A minibinder for the ribonuclease P protein component of a Saprospiraceae bacterium

The surface covered on the target, the ribonuclease P protein component of a Saprospiraceae bacterium, spanned a helix, the neighbouring strands and their loops. Phenylalanine, isoleucine and leucine side chains formed a hydrophobic patch, bordered by positively charged lysines and arginine.

Target sequence: MADVSHRHKFPATLRLKSKKQIASLFTNKVSVFNHPLLLKYNIEPIDGLPQVAFSVSKKLFKSAVIRNHIKRKMLESYRLEWRDHLIDIGPQKLVVMWIYIGKTDLDYCEIRSGMVKAMKELNRRVLDFEPKKL

Starting binder: GLSFEELLRRLKEAAERKDFDAAEELLDDADFRRQLGELPEEEAVGLPEYLMDKGHDDPDFLDALAYYFSAGDIEQAIKAAQ

In silico complex, binder last:
């Protein structure tokens, strides 16, 4: 259906920009790891679609060109995968930051695979927090 | 070496004057990072918000904050991969 092409749109409203929400992710002691990605997340009590930020440290990659290339690969992976793999948490908003921790600029497919696996692990953690059936 | 309180004061002063290279150099100190990770939750929340307020318009500093405030998780992940 035409919905497939619309599912992959990535409007600016999905980008995490709130300084307060980003700072709260820095204090979150719970994270999900799947090489080459570290995922920090929080759940806000306001209904909405997930918001996302991407980070590549100058400590790991001194070239801004390389850091931006990695960020674009992470963004493209997220744009294509998040609706299929990231859980809908109901009347709450998921806030996430993807932090690249690989030592090299990995291929797009490796980054995308790591992201999908991390999304699935995140889903399990969020669902397990409020079990409906035992 | 400098006490944790003095290092924290210097970090805040560097951020106030928007000297983000100096701020990053302070955050790169391993003992300082370890002590930042040991802060009580209420103090731990206030410092990242302060630094974000001062440095939000510098994308390299934002990336540095993400890296250094996640350092424990990053170290565990790197060790598991080795």
């Amino acid at each position: 259906m035409a919905d497939v092409s619309h599912r992959h749109k990535f409007p600016a409203t999905l980008r995490l920009k709130s300084k307060k929400q980003i700072a709260s992710l820095f204090t979150n002691k719970v994270s999900v790891f799947n090489h080459p990605l570290l995922l920090k997340y929080n759940i806000e009590p306001i209904d909405g679609l997930p918001q996302v930020a991407f980070s590549v440290s100058k400590k790991l990659f001194k070239s801004a060109v390389i850091r931006n290339h990695i960020k674009r690969k992470m963004l493209e992976s997220y744009r294509l995968e998040w609706r299929d793999h990231l859980i809908d948490i109901g009347p709450q908003k998921l806030v996430v930051m993807w932090i690249y921790i690989g030592k090299t600029d990995l291929d797009y497919c490796e980054i995308r695979s790591g992201m999908v696996k991390a999304m699935k692990e995140l889903n399990r953690r969020v669902l397990d927090f409020e079990p409906k059936k035992l | 070496g400098l006490s944790f309180e003095e290092l924290l004061r210097r970090l805040k002063e560097a951020a106030e004057r928007k000297d983000f290279d100096a701020a990053e150099e302070l955050l790169d100190d391993a003992d300082f990072r370890r002590q930042l990770g040991e802060l009580p939750e209420e103090e731990a929340v206030g410092l990242p918000e302060y630094l974000m307020d001062k440095g939000h318009d510098d994308p390299d500093f934002l990336d540095a904050l993400a890296y250094y405030f996640s350092a424990g998780d990053i170290e565990q992940a790197i060790k598991a991969a080795q």

The 82-residue binder covered this patch with helices 4 and 5, while helix 2 reached a lysine-rich loop. All structures and binding outcomes were computed; none was measured. Each candidate carried mutations in the parent, the best binder at that point.

1. In A66L/D73I, the original Ala66 had rested on target Phe26 and Ile99, while Asp73 touched target Leu38 and formed a salt bridge with Lys40. The variant was predicted to bind far less strongly, and no reliable complex emerged. Crowding by leucine, loss of the charge pair, or both may have been responsible.

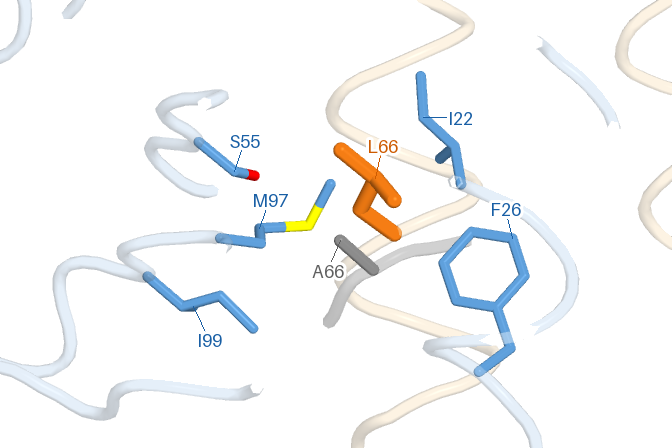
A66L near target Phe26 and Ile99, with the old side chain gray, the new one orange and target residues blue. Only one of the repeated predictions is pictured each time, with dashes for its possible hydrogen bonds; the discussion ignores those that don't recur across predictions.

2. L39G/E49D changed Leu39, a loop residue without lasting target contact, and Glu49, which lay against target Ala23. In the prediction, the binder fell far short of the parent and could not be placed with confidence. Glycine may have loosened the loop, or aspartate lacked reach.

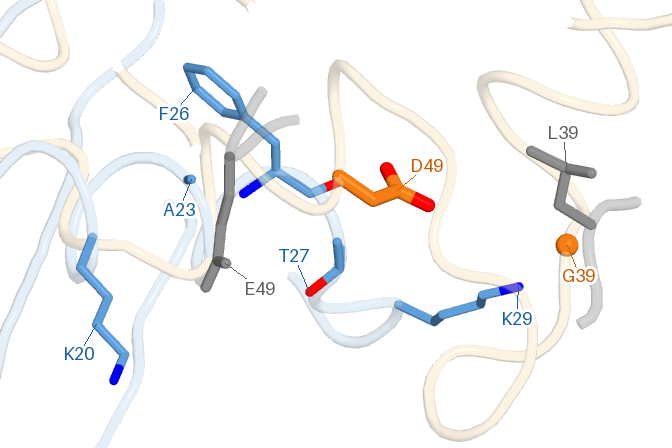
L39G/E49D overlaid on the parent's pose, with target Lys20, Ala23 and Thr27.

3. E5A/E49D/D63I/D73I altered the noncontacting Glu5, along with Glu49, Asp73 and Asp63, which had hydrogen-bonded to target Ser55, touched Val56 and paired with Lys71. The modelled interface was much less stable, with no dependable arrangement. Removing acids that faced a basic surface was a plausible cause.

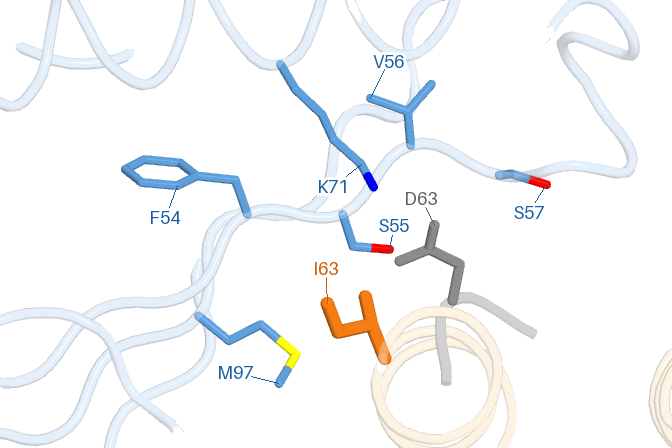
D63I beside target Ser55, Val56 and Lys71.

4. E24Q/L39Y/L62I/A66G replaced Glu24, the partner of target Lys58, and Leu62, which grazed target Ile22 and Phe26, as well as Leu39 and Ala66. Predicted binding was far weaker and its geometry uncertain. A lost charge or a glycine-softened helix could have contributed.

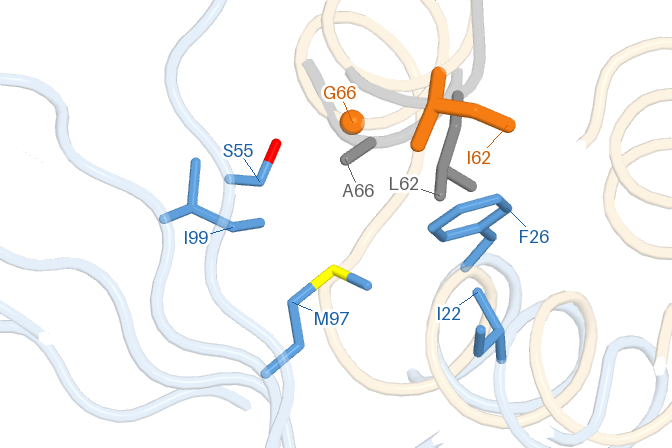
L62I/A66G overlaid on the parent's pose, near target Ile22, Phe26 and Ile99.

5. E41Q/D73E neutralized Glu41, which had no persistent contact, and lengthened the acid facing target Leu38 and Lys40. The binder was predicted to outperform the parent and replaced it. Glu73 kept the salt bridge without the Leu38 contact, and Gln41 found no steady partner. The longer acid may have met the lysine more comfortably, but the contacts did not explain the gain.

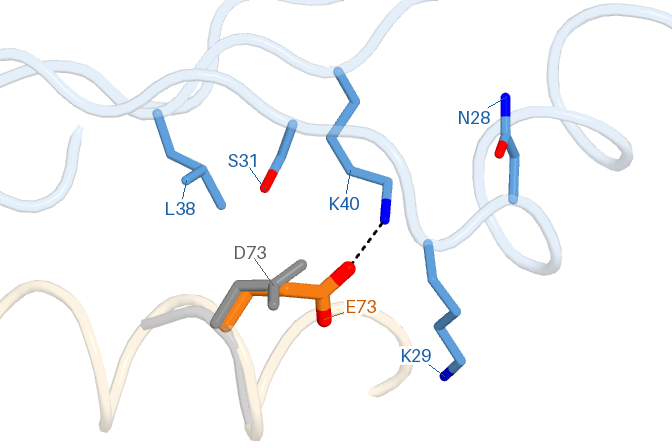
D73E beside target Leu38 and Lys40.

6. In D60Q/L65W, Asp60 had paired with target Arg67, and Leu65 had leaned on target Phe26. The computed interface was far less stable, leaving the binder's position unresolved. Glutamine could not supply the charge, and tryptophan may have been too bulky.

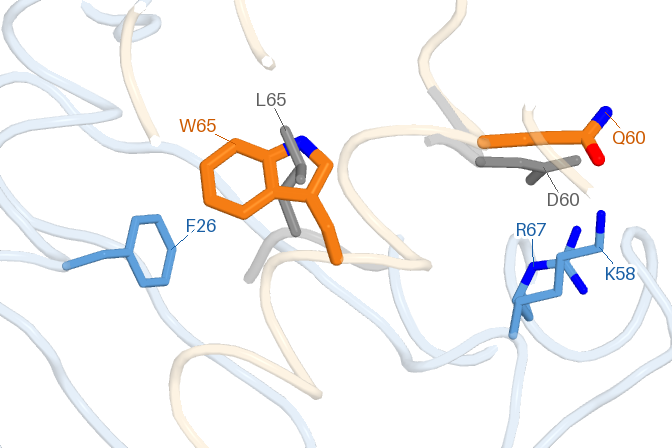
D60Q/L65W with target Phe26, Lys58 and Arg67.

7. E24F/M52L removed the acid facing target Lys58 and replaced Met52, which lay across target Lys19, Ile22, Ala23 and Phe26. The variant was expected to bind much less strongly. Phe24 made no lasting contact, and Leu52 kept all but Phe26. Either the missing salt bridge or the reduced packing could have mattered.

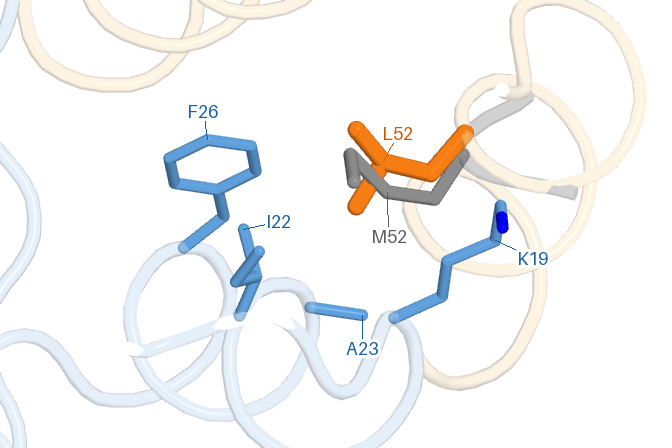
M52L among target Lys19, Ile22, Ala23 and Phe26.

8. M52L/I78R combined the same methionine replacement with a mutation of Ile78, which had not engaged the target. The binder surpassed the parent in the prediction, and both mutations were kept. Leu52 now also reached target Phe26, although binder Glu49 left target Lys20. Arg78 hydrogen-bonded to the backbone of target Ile101 and lay against Lys103 despite their like charges. That added anchor may have helped, and the result pointed to E24F as the likelier liability in candidate 7.

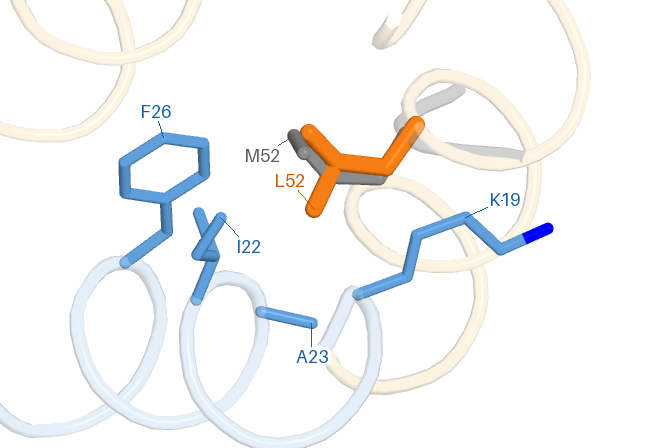
M52L with target Lys19, Ile22, Ala23 and Phe26.

9. L7R/V45E changed Leu7, outside the interface, and Val45, which only brushed target Thr27. The modelled interface was about as stable as before, so the parent stayed. Glu45 settled against that threonine, apparently to little net effect, and Arg7 remained uninvolved.

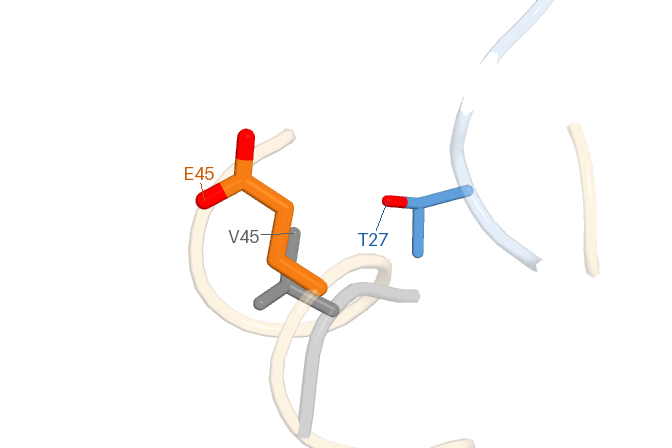
V45E beside target Thr27.

10. P48Y/D60Y/L62M/Y67E altered Asp60, Leu62 and two packing residues: Pro48, on target Ala23, Phe26 and Thr27, and Tyr67, on target Ser57, Lys59 and Leu60. Binding was predicted to weaken greatly, and no credible complex formed. Bulk at position 48, a lost charge pair and the missing Tyr67 ring were all possible causes.

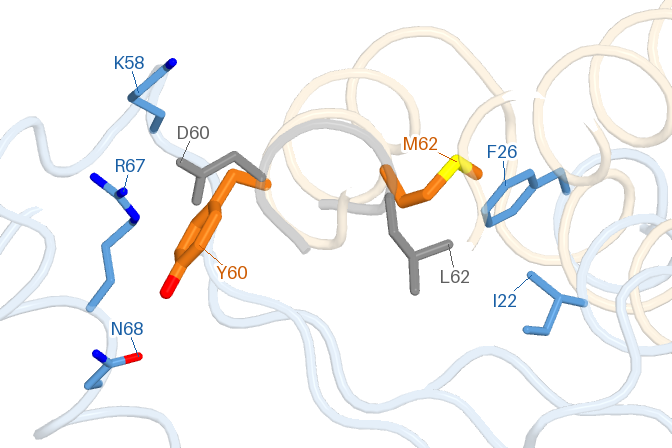
D60Y/L62M overlaid on the parent's pose, near target Ile22, Phe26 and Arg67.

11. A22L/D63T changed the binder's noncontacting Ala22 and the aspartate that linked target Ser55 and Lys71. The binder was computed to underperform the parent by a wide margin, with no settled placement. Threonine can hydrogen-bond but cannot form a salt bridge, suggesting that the charge mattered, although Leu22 might also have disturbed the fold.

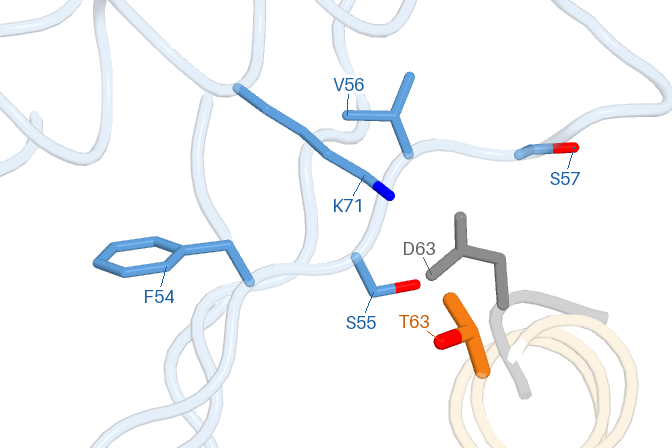
D63T beside target Ser55, Val56 and Lys71.

12. Q41E/P48V/L52M/R78I replaced Pro48 on the target helix and reverted Gln41 (lightly touching target Thr27), Leu52 and Arg78. The predicted interface was much less stable. Val48 lacked the contact with target Thr27, Met52 missed target Ala23 and Phe26, and Glu41 and Ile78 held nothing. Binder His56 and Glu73 also lost packing, so the damage was probably distributed.

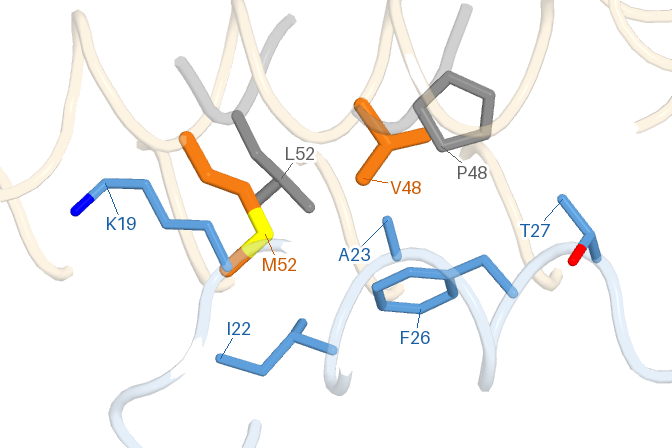
P48V/L52M along target Lys19, Ile22, Ala23, Phe26 and Thr27.

13. D53E/A66G lengthened Asp53, paired with target Lys19, and removed the Ala66 methyl group from target Phe26. The variant was predicted to bind far more weakly, in no well-defined orientation. Alongside candidates 1 and 4, this suggested that alanine balanced small size with helix stability, though position 66 was never changed alone.

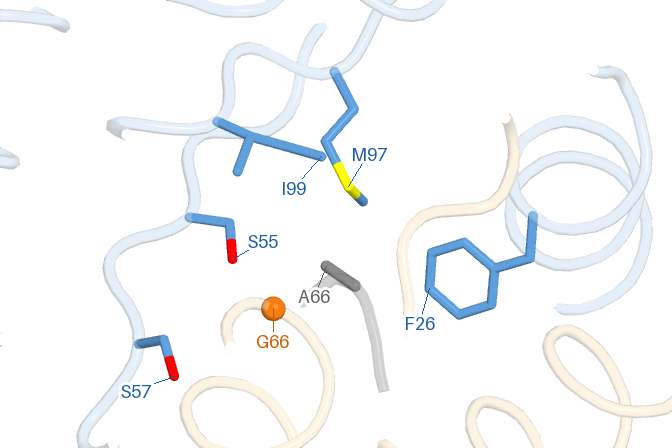
A66G overlaid on the parent's pose, near target Phe26 and Ile99.

14. L7R/H56E changed the noncontacting Leu7 and the loop residue His56, which had rested on target Lys19. The binder was predicted to outperform the parent and was carried forward. Neither new residue held a steady contact. Binder Asp57 replaced Asp53 as the partner of target Lys19, and Glu49 reached target Lys19 and Lys20, while binder Pro48 and Asp63 lost some packing. Since L7R had appeared without benefit in candidate 9, extra negative charge near these lysines seemed the likelier explanation.

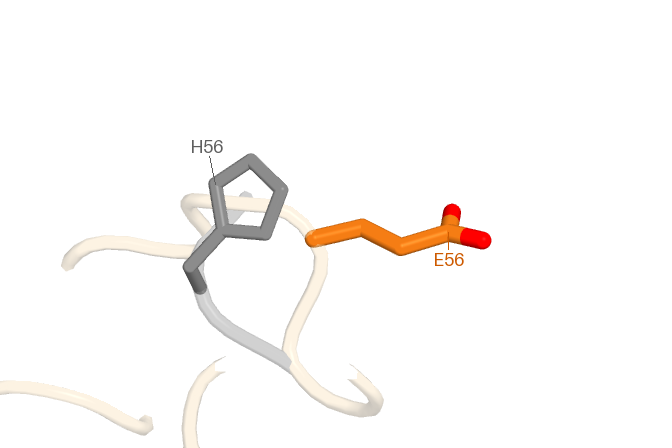
H56E, with the previous binder overlaid on the new pose and no target residue close enough to draw.

15. A77L/A81I enlarged two alanines that sat against target Phe33. The computed interface was far less stable, and the binder had no trustworthy position. The end of helix 5 may have needed small side chains to approach the ring.

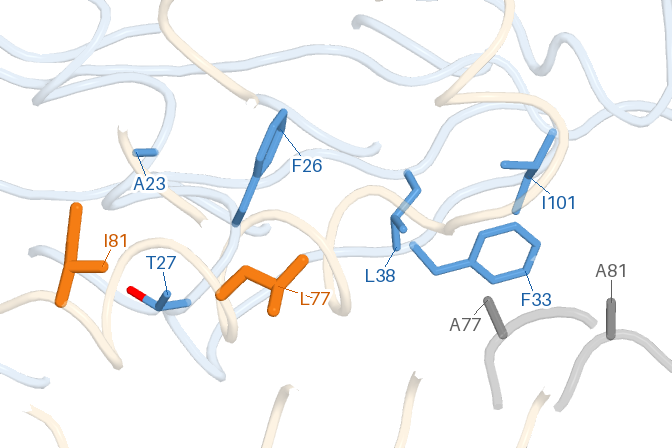
A77L/A81I overlaid on the parent's pose, with target Phe33, Leu38 and Ile101.

16. D60W/A64R replaced the acid paired with target Arg67 and binder Ala64, which skimmed target Lys58. Predicted binding was much weaker. Trp60 lay against target Arg67 and Asn68, while Arg64 brought positive charge close to Lys58. Salt bridges from binder Glu24 to Lys58 and from binder Asp63 to Arg67 disappeared. Aromatic packing apparently could not offset the poorer charge match.

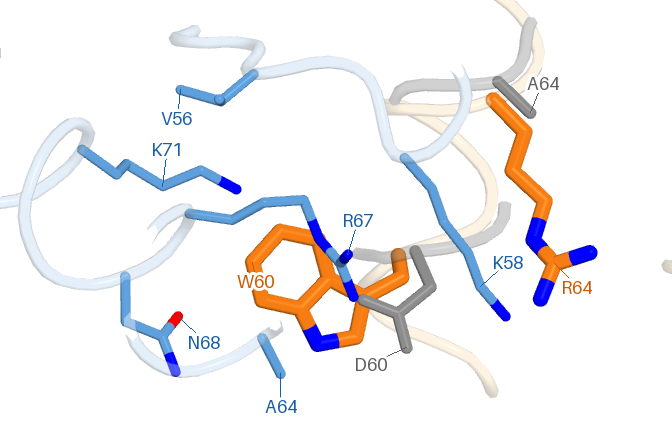
D60W/A64R near target Lys58, Arg67 and Asn68.

17. In V45Y/Y67V, Val45 had touched target Thr27, and Tyr67 had covered target Ser57 and Lys59. The modelled binder fell well below the parent. Tyr45 kept its threonine contact, but Val67 reached only Ser57, and binder Asp63 lost a hydrogen bond to the backbone of target Val56. Valine was perhaps too short to span this loop, and new contacts from binder Glu56 and Asp60 did not compensate.

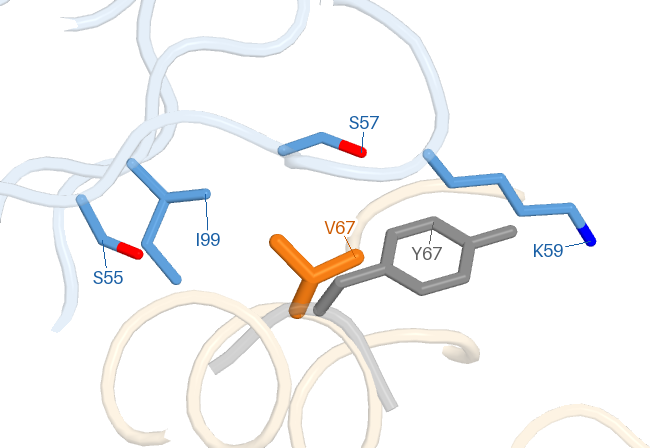
Y67V beside target Ser57 and Lys59.

18. E24F/V45K/Y67F/E73I removed the acids facing target Lys58 and Lys40, replaced the valine on target Thr27 and deleted the Tyr67 hydroxyl. The interface was predicted to be far less stable, with no reliable geometry. The shift toward positive charge probably suited this basic surface poorly; the hydroxyl's role could not be separated.

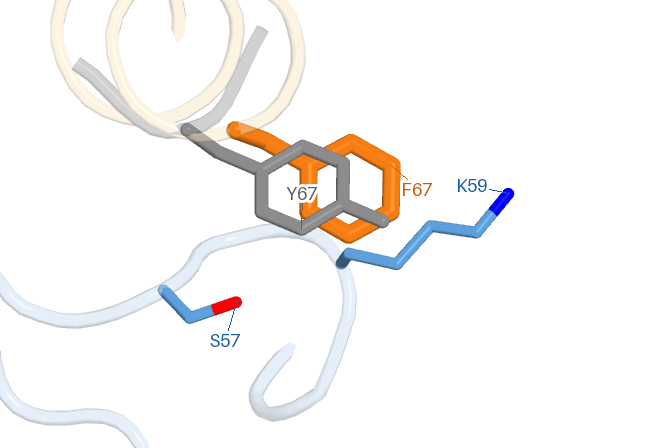
Y67F overlaid on the parent's pose, with target Ser57 and Lys59.

19. L36I/V45E/P48A/A81S changed the noncontacting Leu36 and the residues touching target Thr27, Ala23 and Phe33, respectively. The variant was predicted to bind more strongly and became the parent. Ala48 and Ser81 kept their partners, Glu45 moved to target Ser24, and target Thr27 gained a hydrogen bond from binder Gln41 and packing from Ala44. Binder Asp53 regained target Lys19 from Asp57, while Asp63 lost bonds to target Val56 and Arg67. Helix 4 may have seated better, but no single mutation could be credited.

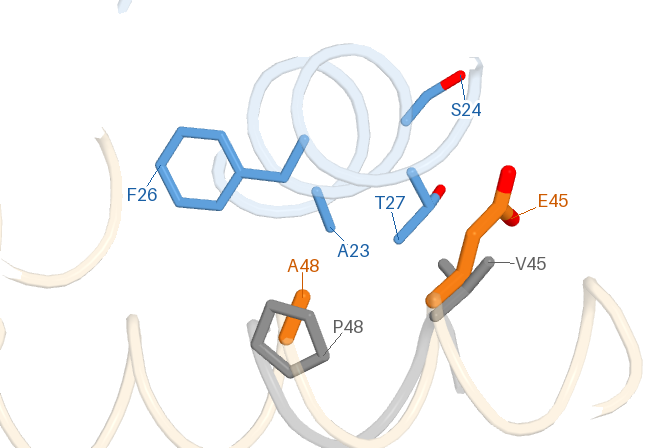
V45E/P48A along target Ala23, Ser24, Phe26 and Thr27.

Candidate 19 was the best overall. It carried L7R/L36I/E41Q/V45E/P48A/M52L/H56E/D73E/I78R/A81S, had a confidently modelled interface and was predicted to bind far better than the starting design.

Final binder: GLSFEERLRRLKEAAERKDFDAAEELLDDADFRRQIGELPQEEAEGLAEYLLDKGEDDPDFLDALAYYFSAGEIEQARKASQ

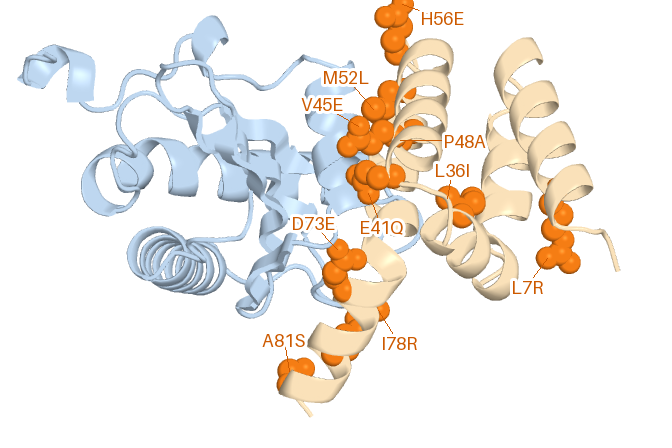
The final complex, with the target pale blue, the binder pale orange and side chains that differ from the start as orange spheres.

The predictions favored a closely fitted hydrophobic centre surrounded by acids. Binder Leu52, Leu65, Ala66 and Phe69 covered target Phe26, and Tyr67 spanned the target loop around Ser57 and Lys59. At the rim, binder Asp21 and Glu24 met target Lys58, Asp28 met Lys59, Asp53 and Glu56 met Lys19, Asp60 met Arg67, Asp63 met Lys71, and Glu73 met Lys40. Binder Arg78 was an exception to this charge pattern, donating a hydrogen bond to the target backbone at Ile101.

Because mutations came in groups, preferences at single positions remained inferences. Within that limit, the predictions favored small side chains at binder positions 48, 66, 77 and 81, a large aromatic at 67, and acids at 24, 60, 63 and 73. They disfavored removing those acids, adding bulk against target Phe26 or Phe33, putting glycine at position 66, and placing positive charge beside target Lys58.